Q: The target is bacterial 2-C-methyl-D-erythritol 4-phosphate cytidylyltransferase.

Target sequence: MTVAAIVVAGGRGERFGGQKQFAKLGGRTLAAHSVEQSRSVADFVVVVVPEDYLGDGEGADLVVTGGETRSDSVRAGLAVCDDAQFIVVQDAARPLASTKLFEVVLAAVRAGAAAAIPGVPVSDTIKQIADGVVVNTPPRDQLIAVQTPQAFQAEVLRRAHASSGVATDDAGLVEALGESVVVVAGERTNIKVTNPEDLDHLKMSGV

Starting minibinder sequence: SPNISAEDRWNIRIVQRAIERIDKKIKAGGTPALRAAFARYLRLLLEENGGNSPEFRAIVQRLLREL

The two are predicted to dock like this:
Amino acid sequence: MTVAAIVVAGGRGERFGGQKQFAKLGGRTLAAHSVEQSRSVADFVVVVVPEDYLGDGEGADLVVTGGETRSDSVRAGLAVCDDAQFIVVQDAARPLASTKLFEVVLAAVRAGAAAAIPGVPVSDTIKQIADGVVVNTPPRDQLIAVQTPQAFQAEVLRRAHASSGVATDDAGLVEALGESVVVVAGERTNIKVTNPEDLDHLKMSGV
Amino acid sequence: SPNISAEDRWNIRIVQRAIERIDKKIKAGGTPALRAAFARYLRLLLEENGGNSPEFRAIVQRLLREL
Repeated sequence: MTVAAIVVAGGRGERFGGQKQFAKLGGRTLAAHSVEQSRSVADFVVVVVPEDYLGDGEGADLVVTGGETRSDSVRAGLAVCDDAQFIVVQDAARPLASTKLFEVVLAAVRAGAAAAIPGVPVSDTIKQIADGVVVNTPPRDQLIAVQTPQAFQAEVLRRAHASSGVATDDAGLVEALGESVVVVAGERTNIKVTNPEDLDHLKMSGV
Repeated sequence: SPNISAEDRWNIRIVQRAIERIDKKIKAGGTPALRAAFARYLRLLLEENGGNSPEFRAIVQRLLREL
């Protein structure tokens, strides 16, 4: 396989509105939407699910159980993608990512970037805080709100996850290796469904 | 550029920075395969994100010619 996609649906603490990644939009789960979109560019799609998963596989080629953290879940998916040259990581809760966005992040890593991540402008002022007080206000023009799909050279992502570095996301682990992480234009419609209101808004917008 | 939204201008700037970084690596020692992959990426950008900005389109087309 040349391109593998890892669809992360492994949230165990799904207390906010239930298991949002398995809520339905247009008769299919959010995870199934994300698997279908990933298949537009991937030769192999693995979905990473919680231990209590009782679904039908979401249309993926393989189902694996995730770990305690998002990073553990990505690592579980990587373990079944040994032959891939490129990896696309997709949050199951982002059912509206376009085929074009998948193509663009993948094209950037095929062109030599170690990783490509979508970003959108940050609408609110962001404050860095310490001990309950403001320490710094980063310029908004230098910030992005990060989305998925994210594309990686598979060798780089494997090295990033094998290191003892700490980061909040896969791109952060790649940055810690000193590898290039490029930003592509994200999509305002590519929201992460985090609560029932998000899903209601999608249904009302006619998506 | 008169009909390009502020968000579109921001997105174009981000993408321009990304392709400039890749171009620098290609010029420093890119293989024919990497040059072909970069050409594919640049053509995708012309189809969607760069089509509304003559300045961005010109940058992408110049990079394609230099490959």

A: All structures and binding effects discussed here are computed predictions, not measurements.

Q: In the binder's first helix, W10 rests against the target's G119, V120, P121 and I144. What does W10M do?

A: It is predicted to be severely damaging, so the starting design remains the baseline. The candidate has no reliable bound position from which to read contacts. A flexible methionine probably cannot replace a broad aromatic ring on this nonpolar patch.

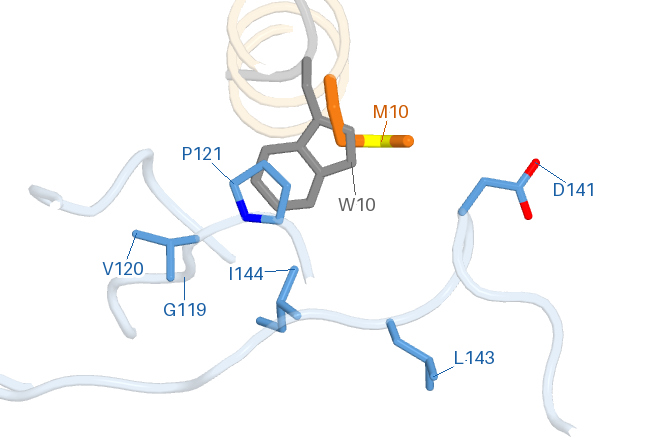
W10M, with the binder's old side chain in gray, its new one in orange, and target residues including G119, V120, P121 and I144 in blue. These views use one predicted model apiece and draw its polar contacts as dashes; the text counts only contacts that most of the models share.

Q: A37, in the binder's second helix, touches the target's R110. How does A37R fare?

A: The substitution is expected to hurt and is not kept. This candidate cannot be placed on the target with confidence either. A long, positively charged side chain may be both crowded and repelled beside the target's arginine.

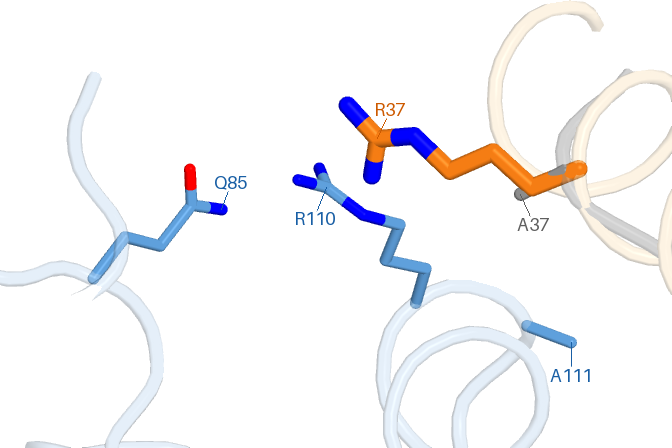
A37R beside the target's Q85, R110 and A111.

Q: What about I14V, where the binder's first helix meets the target's V183?

A: It is predicted to be tolerated, with no clear change, and the baseline keeps isoleucine. Valine still reaches the target's V183, while the binder's L44 picks up contact with the target's V104. Either branched hydrophobic residue seems adequate here.

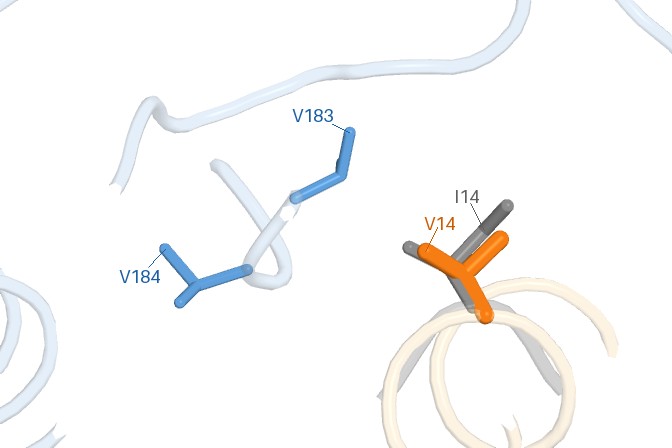
I14V next to the target's V183 and V184.

Q: Its neighbor in the binder, V15, lies against A185 in a target strand. What happens with V15S?

A: This is predicted to improve binding greatly, and the candidate becomes the baseline. Serine only grazes the target's A185, so added contact does not explain the result. A smaller, polar side chain may let the helix settle more comfortably beside the strand.

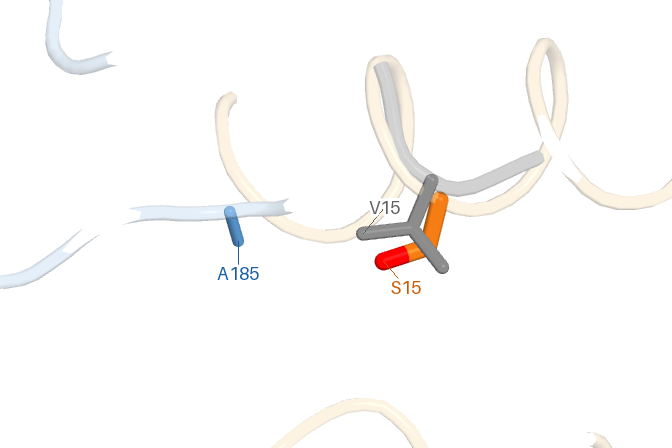
V15S beside the target's A185.

Q: In this baseline, the binder's W10 touches the target's V120, P121 and I144. How does W10F compare?

A: The predicted effect is about neutral, and tryptophan stays. Phenylalanine holds on to the target's V120 and P121 but loses I144. Taken with the methionine result, this suggests that an aromatic ring matters more than tryptophan's full reach.

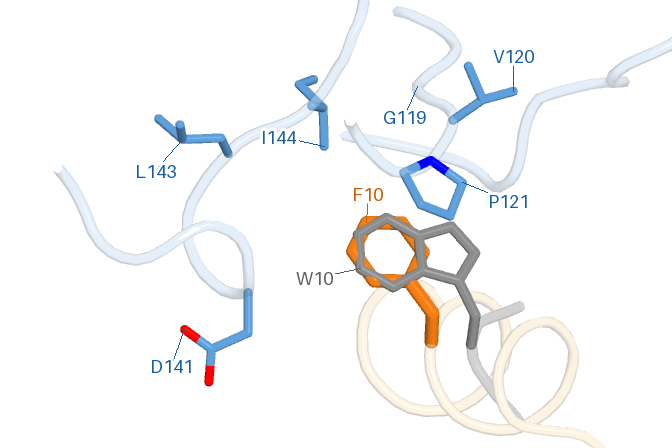
W10F among target residues including G119, V120, P121 and I144.

Q: Y41, in the binder's second helix, sits against A107 and A108 of a target helix. What is expected of Y41F?

A: It is expected to help, and joins S15 in the baseline. The ring keeps its contacts with those alanines and also meets the target's V184. Removing the hydroxyl probably suits a nonpolar surface, where a polar group would give up water for little in return.

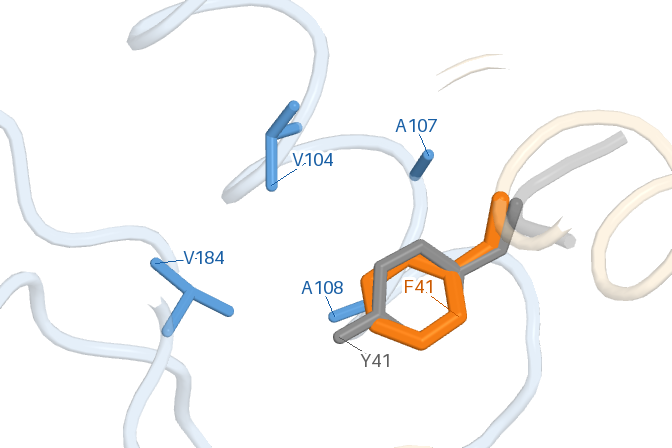
Y41F with the target's V104, A107, A108 and V184.

Q: And F41N, replacing the ring that now touches the target's A107, A108 and V184?

A: That is predicted to impair binding, so F41 is retained. The binder is modelled in a different position, with its N41 against the target's L62 and V63 and hydrogen bonded to the V63 backbone. A small polar amide likely cannot hold the original hydrophobic patch, and the new contacts apparently do not compensate.

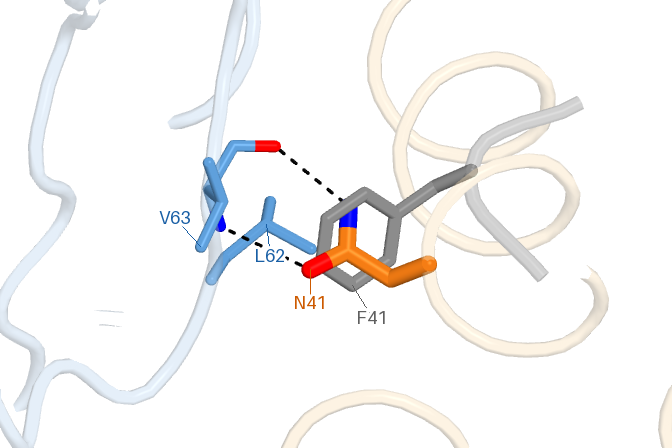
F41N near the target's L62 and V63, with the old binder laid onto the new pose.

Q: N49, further along the binder's second helix, has no consistent contact with the target. What does N49Y do?

A: The substitution is predicted to be advantageous and is carried forward. Tyrosine merely brushes the target's A185. It might cover the edge of the interface or suit the helix better than asparagine, but so light a contact leaves the reason open.

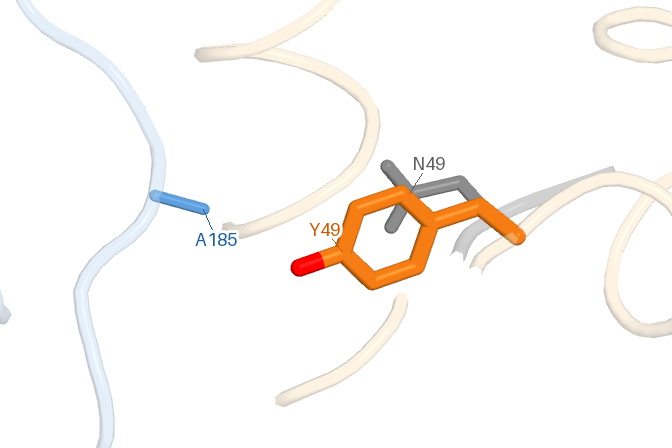
N49Y near the target's A185.

Q: At the other end of that binder helix, L34 touches the target's A111. How does L34Q turn out?

A: It is predicted to improve binding, and Q34 enters the baseline. Glutamine still meets the target's A111. Elsewhere, the binder's E48 gains contact with the target's K100, and the binder's K25 loses a hydrogen bond to the backbone of the target's G112. A polar residue may suit this position if it is partly exposed to water, though the contacts give no clear explanation.

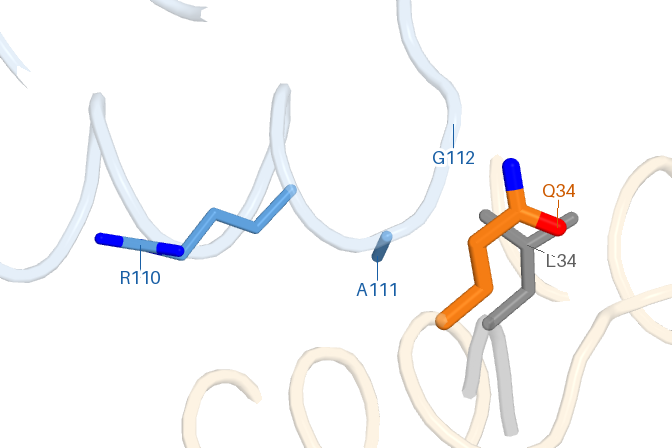
L34Q beside the target's R110, A111 and G112.

Q: The binder's A37 now lies against the target's R110 and A111. What follows from A37V?

A: Valine is expected to hurt badly, and alanine stays. It keeps those contacts and adds the target's A107, while the binder's E7 gains close contact with the target's R188. However, the binder's W10 loses the target's G119, its F41 loses the target's V184, and its R40 loses a salt bridge to the target's E103. Since arginine also fares poorly, the likely lesson is that extra bulk here disturbs the fit across the interface.

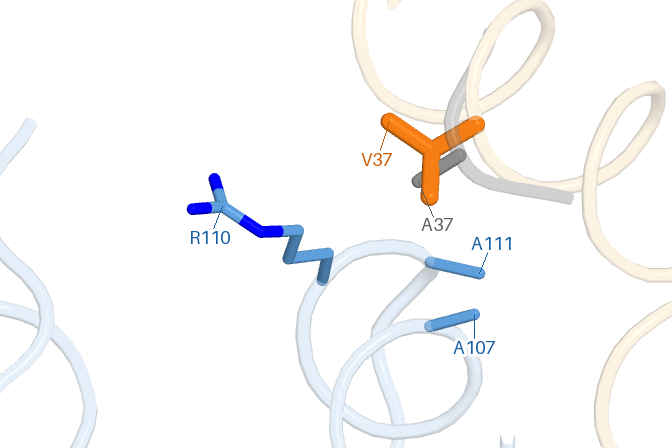
A37V with the target's A107, R110 and A111.

Q: N52, in the binder's second helix, makes no lasting contact with the target. Does N52K matter?

A: Little change in binding is predicted, so the baseline stands. Lysine also fails to engage the target, which probably explains the small effect. The binder's E48 loses its close contact with the target's K100 at no evident cost.

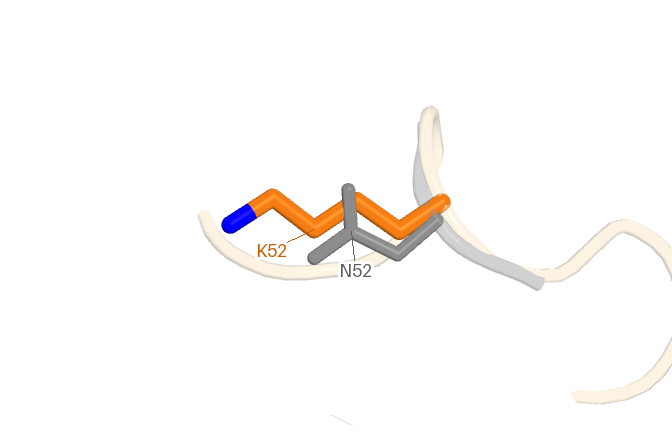
N52K, with no target residue close enough to be drawn.

Q: In the same binder helix, E47 forms a salt bridge with the target's K100. What about E47A?

A: It is predicted to be tolerated but offers no clear gain, and E47 remains. Alanine gives up the salt bridge and makes no steady contact in its place. This charge pair may contribute little, as is common for salt bridges exposed to water.

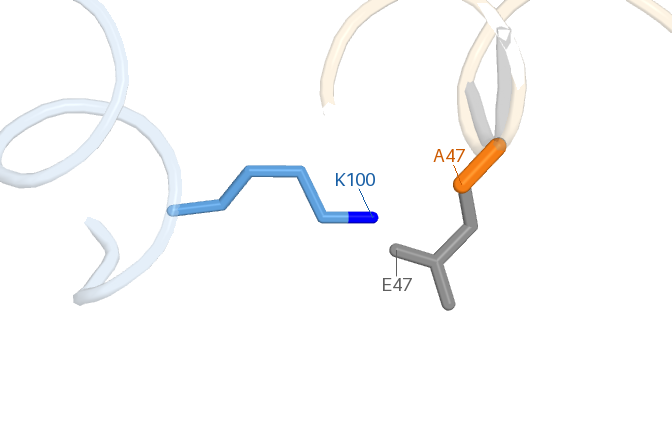
E47A near the target's K100.

Q: Back in the binder's first helix, S15 only skims the target's A185. What is the prediction for S15W?

A: It is predicted to impair binding sharply, so serine is kept. Tryptophan reaches the target's V104, V184 and A185, and the binder's I14, Q34 and F38 gain contacts with the target's A185, G112 and A111, respectively. Yet the salt bridges from the binder's E7 and R40 to the target's R188 and E103 disappear, and the binder's F41 loses the target's V104. The large ring probably wedges the surfaces out of their preferred alignment, so new contacts need not mean a better fit.

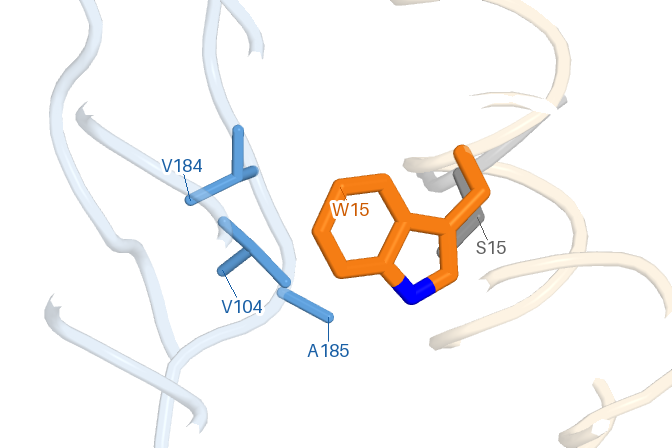
S15W with the target's V104, V184 and A185.

Q: The binder's F41 currently touches the target's V104, A107, A108 and V184. How does F41E do?

A: This candidate is predicted to be highly damaging to binding, and the baseline is unchanged. No dependable bound arrangement emerges. Glutamate would remove the ring and put a charge among nonpolar side chains, which is likely even more costly than placing neutral asparagine there.

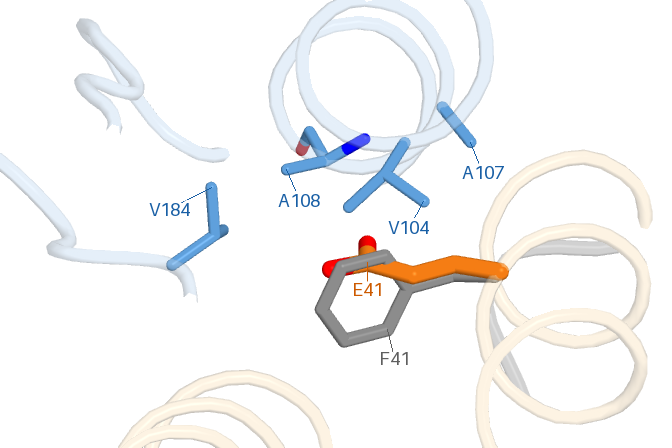
F41E laid onto the earlier design's pose, with the target's V104, A107, A108 and V184.

Q: L44, in the binder's second helix, contacts the target's K100, E103 and V104, and its backbone hydrogen bonds to that lysine. What does L44D do?

A: It is expected to hurt, so leucine stays. Aspartate sits close to the similarly charged E103 of the target, and the binder's E48 loses close contact with the target's K100. Charge repulsion and the loss of hydrophobic packing probably both contribute.

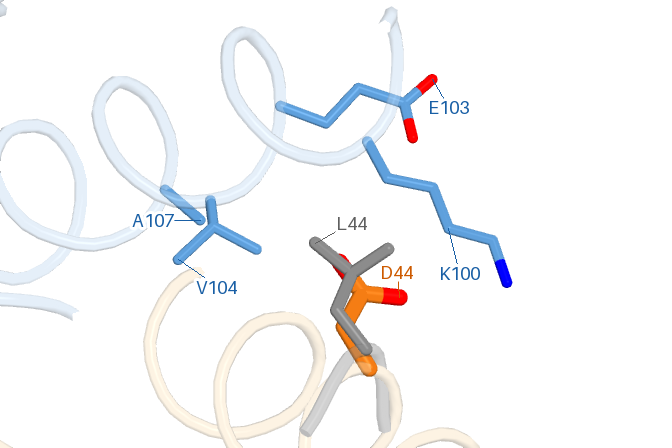
L44D with the target's K100, E103, V104 and A107.

Q: Which candidate ranks best overall?

A: The one carrying V15S/L34Q/Y41F/N49Y, which is predicted to bind far better than the starting design.

Its sequence is: SPNISAEDRWNIRISQRAIERIDKKIKAGGTPAQRAAFARFLRLLLEEYGGNSPEFRAIVQRLLREL

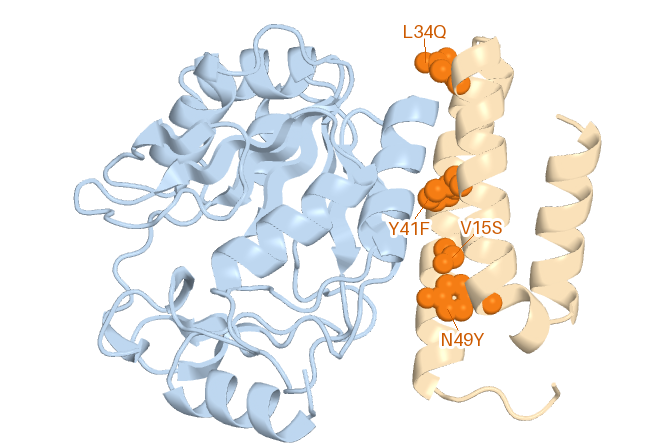
The whole final complex, with the target in pale blue, the binder in pale orange and the side chains that differ from the start as orange spheres.

Q: What does this target want from a binder?

A: The predictions favor aromatic anchors on both contacting helices. Binder position 10 takes tryptophan or phenylalanine against the target's V120 and P121, and position 41 does best with phenylalanine against the target's V104, A107, A108 and V184. Isoleucine or valine at binder position 14 and leucine at 44 extend this hydrophobic face.

They also favor small side chains where the fit appears tight, with serine at binder position 15 and alanine at 37. Glutamine at 34 and tyrosine at 49 are expected to help, for less certain reasons. Modelled salt bridges join the binder's E7 to the target's R188, its R40 to the target's E103, and its E47 and E48 to the target's K100, although the one from E47 seems dispensable.

In the binder, the predictions argue against losing the ring at 10, adding bulk at 15 or 37, placing a polar or charged side chain at 41, and putting a negative charge at 44 beside the target's E103.